# A helical minibinder against a putative nickel-responsive regulator

An exposed β-sheet poses a mixed chemical problem: a binder must cover nonpolar side chains while accommodating the charged and polar groups among them. Here the sheet belonged to a putative nickel-responsive regulator from the TACK group, and the binder was a 94-residue miniprotein. Every structure and binding effect described here was predicted by computation, and none was measured.

Target sequence: MTEGVVRTGISLPANLLREFDELIRARGYKNRSKAISDALVHYISEYRWEMAEKEVVGVISLVYDRETRGVSDALTELEHSYSRNIISTLHVHITEDRCLEVIVARGYASDINRLAGRLMSQRGVVQLKLLTT

Starting binder: QKFSKKEFKNEIKNRLKNFANADAKLILLALADAMLDVFDYGDADVLEEVMEELKKMLKKIMKNMSDKDAKEFEEAFDEIEDLFLEIFEEKKKQ

Co-folded model of the target and the binder:
Amino acid sequence: MTEGVVRTGISLPANLLREFDELIRARGYKNRSKAISDALVHYISEYRWEMAEKEVVGVISLVYDRETRGVSDALTELEHSYSRNIISTLHVHITEDRCLEVIVARGYASDINRLAGRLMSQRGVVQLKLLTT
Amino acid sequence: QKFSKKEFKNEIKNRLKNFANADAKLILLALADAMLDVFDYGDADVLEEVMEELKKMLKKIMKNMSDKDAKEFEEAFDEIEDLFLEIFEEKKKQ
Repeated sequence: MTEGVVRTGISLPANLLREFDELIRARGYKNRSKAISDALVHYISEYRWEMAEKEVVGVISLVYDRETRGVSDALTELEHSYSRNIISTLHVHITEDRCLEVIVARGYASDINRLAGRLMSQRGVVQLKLLTT
Repeated sequence: QKFSKKEFKNEIKNRLKNFANADAKLILLALADAMLDVFDYGDADVLEEVMEELKKMLKKIMKNMSDKDAKEFEEAFDEIEDLFLEIFEEKKKQ
């Protein structure tokens, strides 16, 4: 009872793929798909072990231009996606055109960093600061 | 007495030096820094709203603390607020 497989295409540097193929042949792999799958499992496992035992507190402070079309909705949607991590949020108008949001979050550092990065990439965000333990 | 933003940050760090809960200390330092953003970017009349919203945020944060930690956290924030208001009052006199 295994999950199905998905076929997908990826683009890789030719020299990287050649080196990979040489290594997996030497290690006895009979097909590339299996070797790639094993490499992905290993990468995911290492990442999860690094994060599994440590939660941190982070505070995200951002200033954004509320006149930018759609920025408020985009920020709200992102924050909803991370609602499990968010302890408290503050939102105030600091000028007619600008808002301050402060988000206090707890969770894996990777999740908090990802949230901050996605917020910062939104059009209209003027400044973002992140402080973590 | 003269208070710069750097002196404000240093005074807060000093007052929190022995604060036992590291997560709470981080939150307090970050909130103090956010208040400086209000100082830099905000209109003078927004301060009251900002403080009201910060107090709402503090209540939610304190729900995740022991009663002792919550009391210490709130007292520390009140001191930070007092220091910030001193700096803001000096700016308004210009």

Initially, the binder's helix 2 lay over target Val57, Val59 and Leu131, with its acidic residues reaching Gln127 and Lys129. Helix 3 covered target Ser88, Leu90, Val92 and Val104. Each variant was made from the running best and compared with it.

## The two helices against the sheet

The first variant combined phenylalanine in place of Leu26, glutamate in place of Ala30 and glutamate in place of Asp33. It came out level in the prediction and was not kept. Phe26 retained the leucine's partners, and Glu30 reached target Leu131 as well as Val59, but Glu33 lost the salt bridge to target Lys129. Gains and losses may have cancelled.

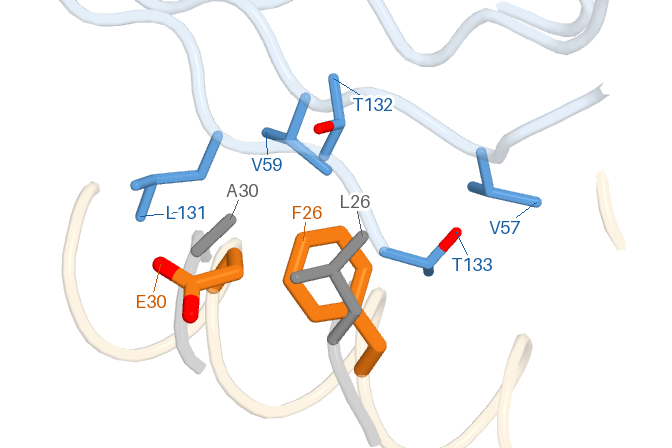
Phenylalanine in place of Leu26 and glutamate in place of Ala30 near target Val57, Val59 and Leu131, with old side chains gray, new ones orange and target residues blue. Here and below, any dashes link polar atoms that lie close in one sampled model; the text follows the consensus of the predictions, so the two can differ.

Valine in place of Leu58, in helix 3, was superior by the score and became the running best. Neither side chain touched the target consistently, so the contacts did not explain the gain.

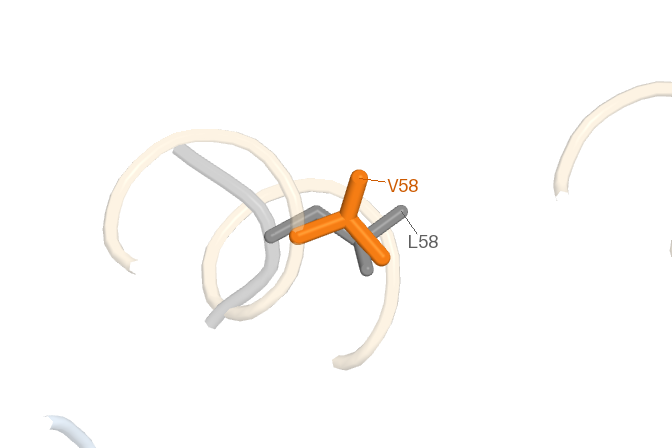
Valine in place of Leu58, with no target residue close enough to be drawn.

Valine in place of Leu26, together with lysine in place of Glu53, came out ahead in the prediction, and both were carried forward. The smaller Val26 gave up target Val57 but still rested against Leu131, Thr132 and Thr133. Lys53 kept target Leu90, left Val92 and formed a hydrogen bond to the backbone of His91, plausibly as a donor, a role glutamate cannot normally fill. Binder Asp23 also gained a hydrogen bond to target Thr133. Neither edit could be credited alone.

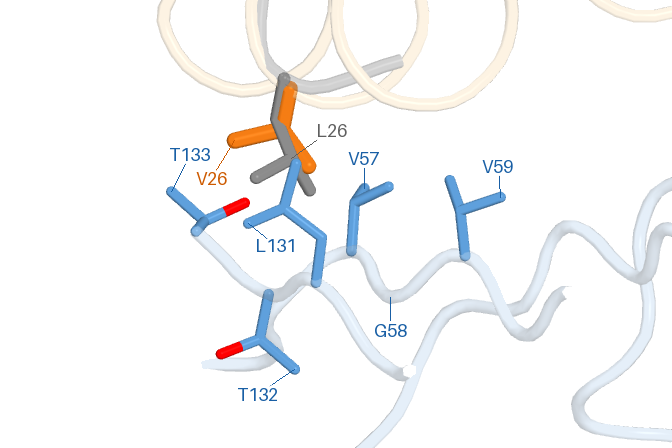
Valine in place of Leu26, beside target Val57, Leu131, Thr132 and Thr133.

Glycine in place of Ala30 was about equal by the score and was set aside. Removing the methyl group left only a glancing contact with target Val59, suggesting that this small patch of packing contributed little.

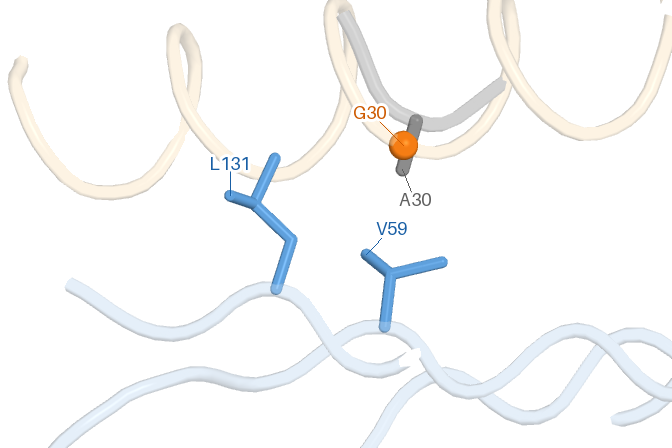
Glycine in place of Ala30, near target Val59 and Leu131.

With proline in place of Val26, the design came out far behind in the prediction. Pro26 lost target Leu131 and Thr132 and merely grazed Thr133. Nearby, binder Asp23 lost target Val57 and Thr133, while binder Ile27 lost target Val104. Proline lacks the amide hydrogen that a helix needs, so a distortion of helix 2 could account for these wider losses.

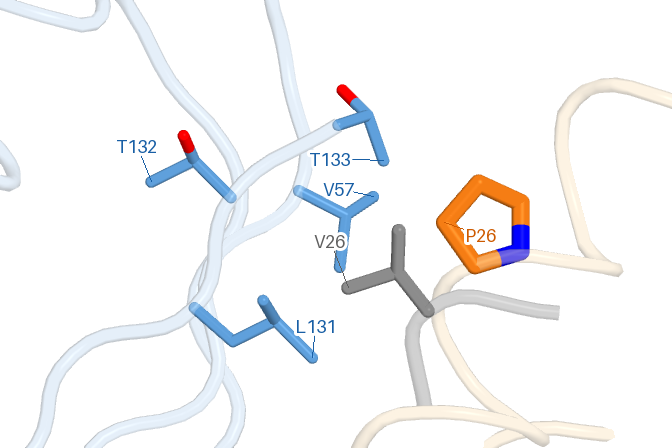
Proline in place of Val26, near target Val57, Leu131, Thr132 and Thr133.

## Helix 3 and its neighbours

The next variant carried glutamine in place of Lys53, glutamine in place of Lys60 and proline in place of Asn64. It was inferior by the score. Gln53 preserved both the contact with target Leu90 and the backbone hydrogen bond to His91, and Gln60 settled against target Ser88. Pro64 lost only a marginal contact with target Ile87. These changes hardly explained the decline, although proline may have disturbed helix 3.

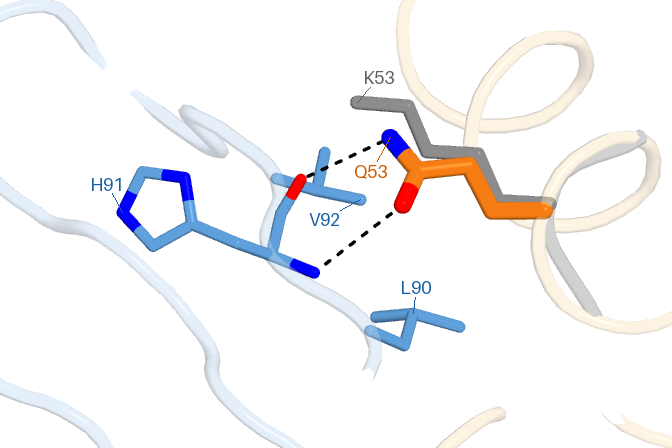
Glutamine in place of Lys53, beside target Leu90, His91 and Val92.

Glycine in place of Ala22, glycine in place of Ala34 and valine in place of Met57 together came out far behind in the prediction. Binder Met57 had spanned target Ser88, Thr89, Leu90, Val102 and Val104, whereas the shorter valine reached only Ser88 and Leu90. Both alanines had been marginal to the interface, but the glycines could have loosened helix 2. Lost reach and lost helix stability were therefore both possible causes.

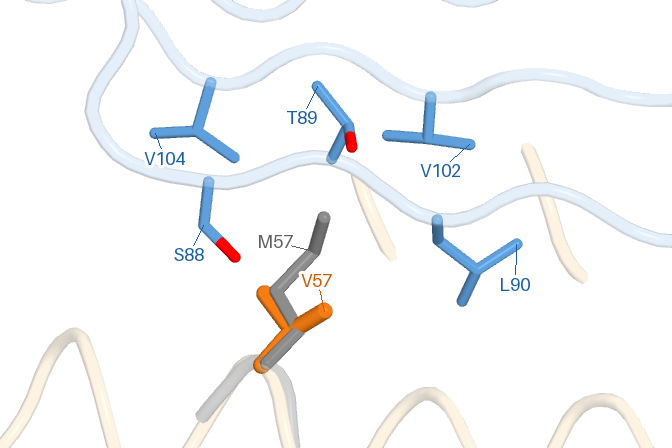
Valine in place of Met57, facing target Ser88, Thr89, Leu90, Val102 and Val104.

Tyrosine in place of Asp33, histidine in place of Asp37 and arginine in place of Val50 made a variant far inferior by the score. Its position on the target could not be predicted reliably, so no new contacts could be assigned. The edits removed both carboxylates that had paired with target Lys129 and put a long, charged side chain where valine had met target Val92. Either change could have undermined the modelled interface.

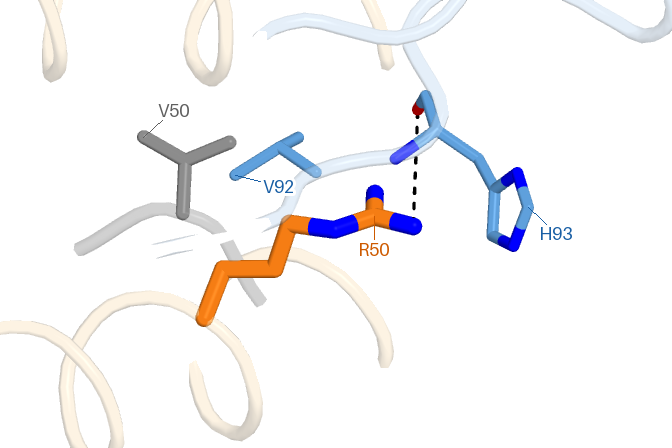
Arginine in place of Val50, with target Val92 and His93.

## The acidic residues of helix 2 and the adjoining loop

Glutamate in place of Asp33, paired with glutamate in place of Asp43, came out behind in the prediction. Glu33 maintained the salt bridge to target Lys129. In the loop, Glu43 gained a backbone-to-backbone hydrogen bond with target Ile94 and contact with Thr95, while binder Val38 lost target Ile94. The contacts offered no clear reason for the setback, and the added ones did not bring a better prediction.

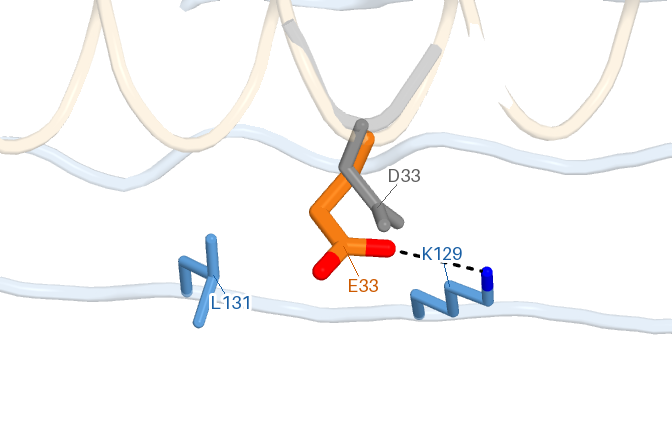
Glutamate in place of Asp33, near target Lys129 and Leu131.

Another variant joined glutamate in place of Asp33 with glutamate in place of Tyr41 and methionine in place of Leu54. This was superior by the score, and all three edits entered the running best. Tyr41 had lain against target Ile94 and Thr95; Glu41 instead formed a salt bridge with target Arg98. Glu33 kept target Lys129, Met54 kept target Leu90, and binder Asp23 gained a salt bridge to target Arg106. Pairing an acid with Arg98 was a plausible source of the gain, but that edit was never isolated.

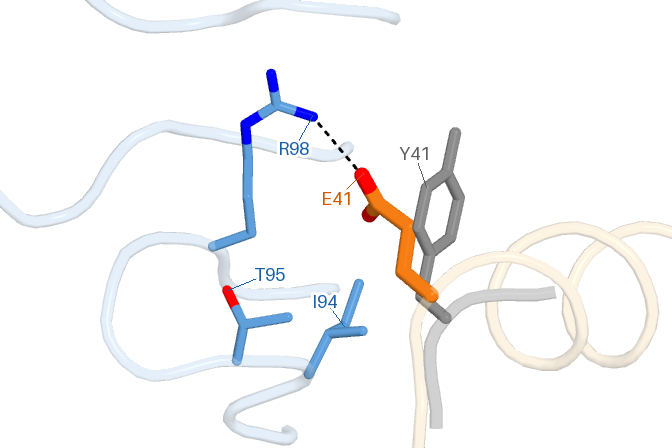
Glutamate in place of Tyr41, near target Ile94, Thr95 and Arg98.

## Side chains around target Leu131, Val57 and Val104

The design with tryptophan in place of Leu29 and threonine in place of Met57 was inferior by the score. Trp29 made firmer contact with target Leu131, but Thr57 only brushed the surface that methionine had covered, and binder Lys53 lost target Leu90. As with valine earlier, a short, β-branched residue at binder position 57 appeared unable to fill the space, although the tryptophan may also have contributed.

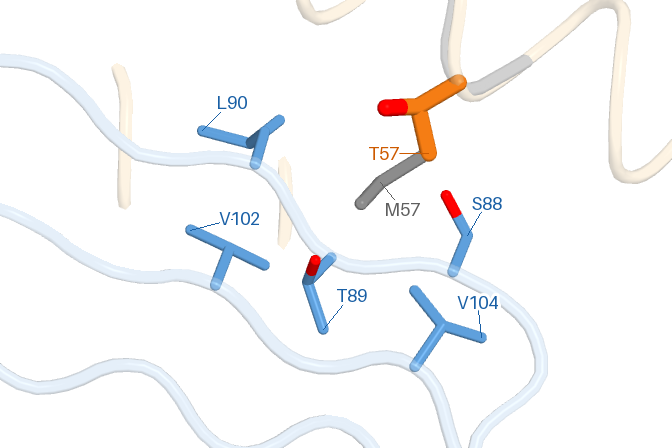
Threonine in place of Met57, facing target Ser88, Thr89, Leu90, Val102 and Val104.

Lysine in place of Leu29 left the prediction essentially unchanged and was not adopted. Both side chains only skimmed target Leu131. Binder Glu33 lost its salt bridge to target Lys129 without evident cost, perhaps because binder Asp37 still paired with that lysine.

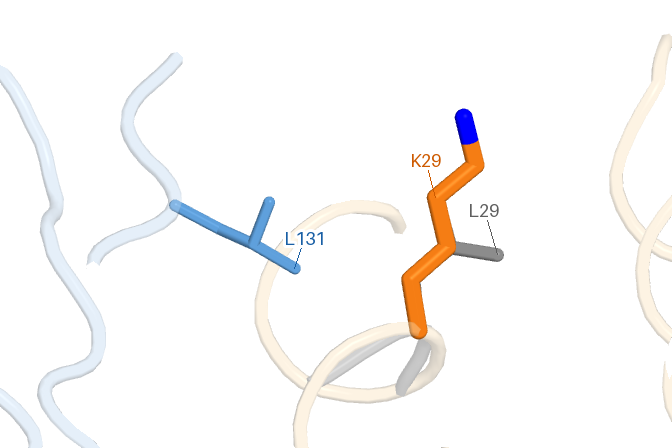
Lysine in place of Leu29, near target Leu131.

Glutamate in place of Asp23 also came out level, so the running best stood. The longer acid retained target Val57 and the salt bridge to Arg106, while the hydrogen bond to Thr133 became a simple packing contact.

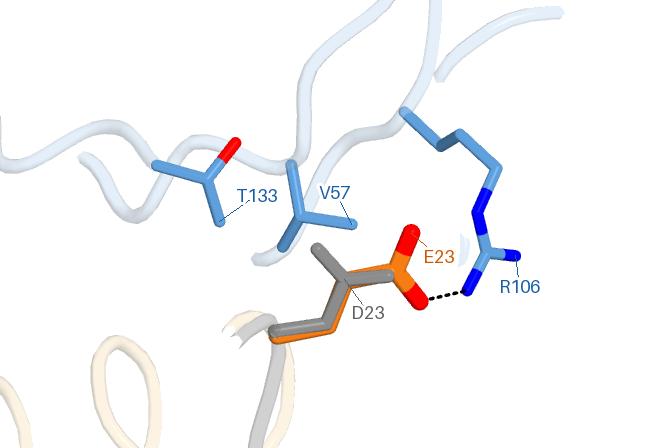
Glutamate in place of Asp23, among target Val57, Arg106 and Thr133.

Valine in place of Asp23 was likewise about equal by the score and was not retained. It touched target Val57 but could form neither the salt bridge to Arg106 nor the hydrogen bond to Thr133. Those polar contacts thus seemed dispensable, possibly because water competes well for such groups.

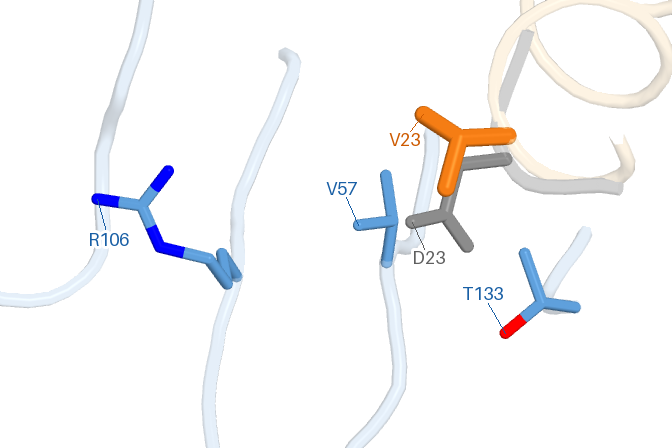
Valine in place of Asp23, among target Val57, Arg106 and Thr133.

Glycine in place of Ala30, tried again on the newer background, came out even in the prediction and was again left out. Contact with target Val59 weakened as before, while binder Asp37, Glu49 and Lys60 picked up contacts elsewhere.

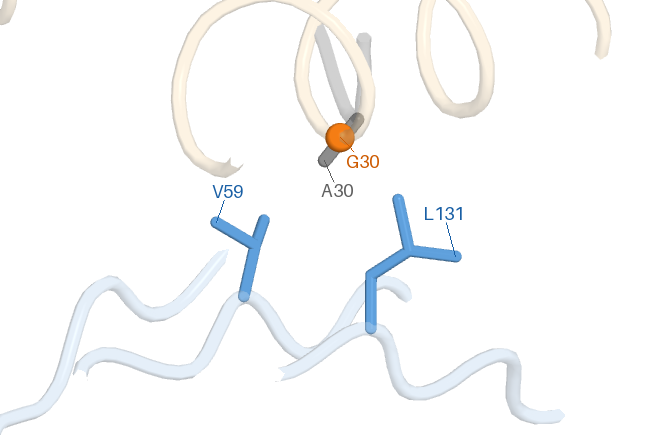
Glycine in place of Ala30, beside target Val59 and Leu131.

Leucine in place of Val26, alanine in place of Ile27 and valine in place of Ile61 together came out far behind in the prediction. Leu26 broadened its contacts and Val61 still met target Val104. Ala27, however, lost the isoleucine's hold on target Val57, Val59 and Val104, and binder Asp23 lost its polar contacts. Since leucine had been tolerated at position 26 in the starting design, the gap at position 27 was the likeliest cause, though it was not tested alone.

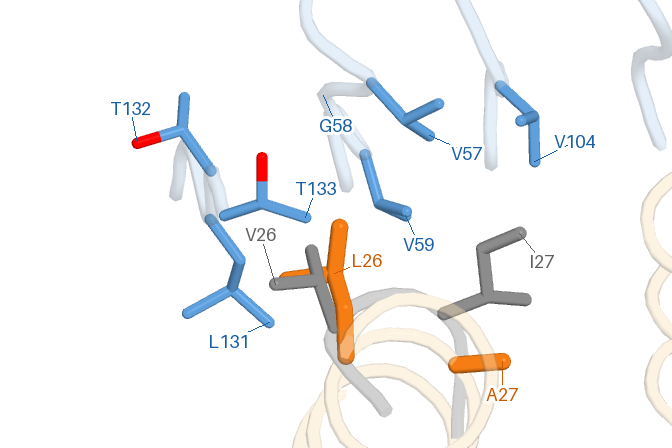
Leucine in place of Val26 and alanine in place of Ile27, near target Val57, Val59, Val104 and Leu131.

## The interface as a whole

The best design overall retained Val26, Glu33, Glu41, Lys53, Met54 and Val58 as its changes from the start. It was far superior to the starting binder by the score, and its interface was predicted with confidence.

Final binder: QKFSKKEFKNEIKNRLKNFANADAKVILLALAEAMLDVFDEGDADVLEEVMEKMKKMVKKIMKNMSDKDAKEFEEAFDEIEDLFLEIFEEKKKQ

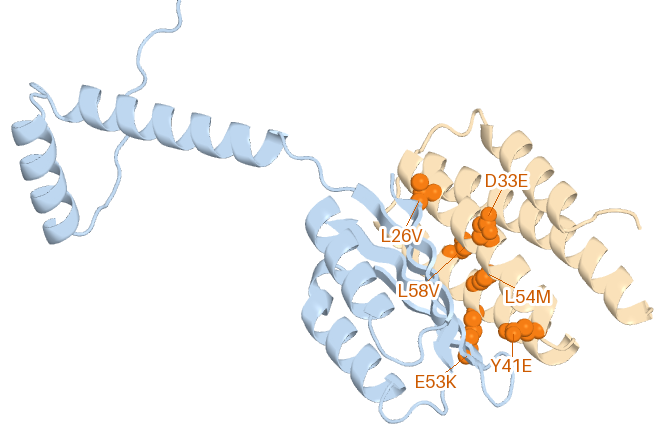
The final complex, with the target pale blue, the binder pale orange and side chains that differ from the start as orange spheres.

The predictions favored well-filled nonpolar contacts across the sheet. Binder Ile27 covered target Val57, Val59 and Val104, and the long, flexible Met57 reached from target Ser88 to Val102 and Val104. Binder Val26, Val46, Val50, Met54 and Ile61 extended this hydrophobic surface over target Leu131, Ile94, Val92, Leu90 and Val104, respectively.

Around that core, the predictions favored designs with acids at binder positions 33 and 37 facing target Lys129, an acid at 41 facing target Arg98, and a hydrogen-bond donor at 53 for the backbone of target His91. Positions 23, 29 and 30 tolerated the single edits tried. The changes to avoid were proline within the contacting helices, short side chains at 27 or 57, and loss of the acids at 33 and 37 together with a charge at 50. Of these, only proline at position 26 was tested on its own.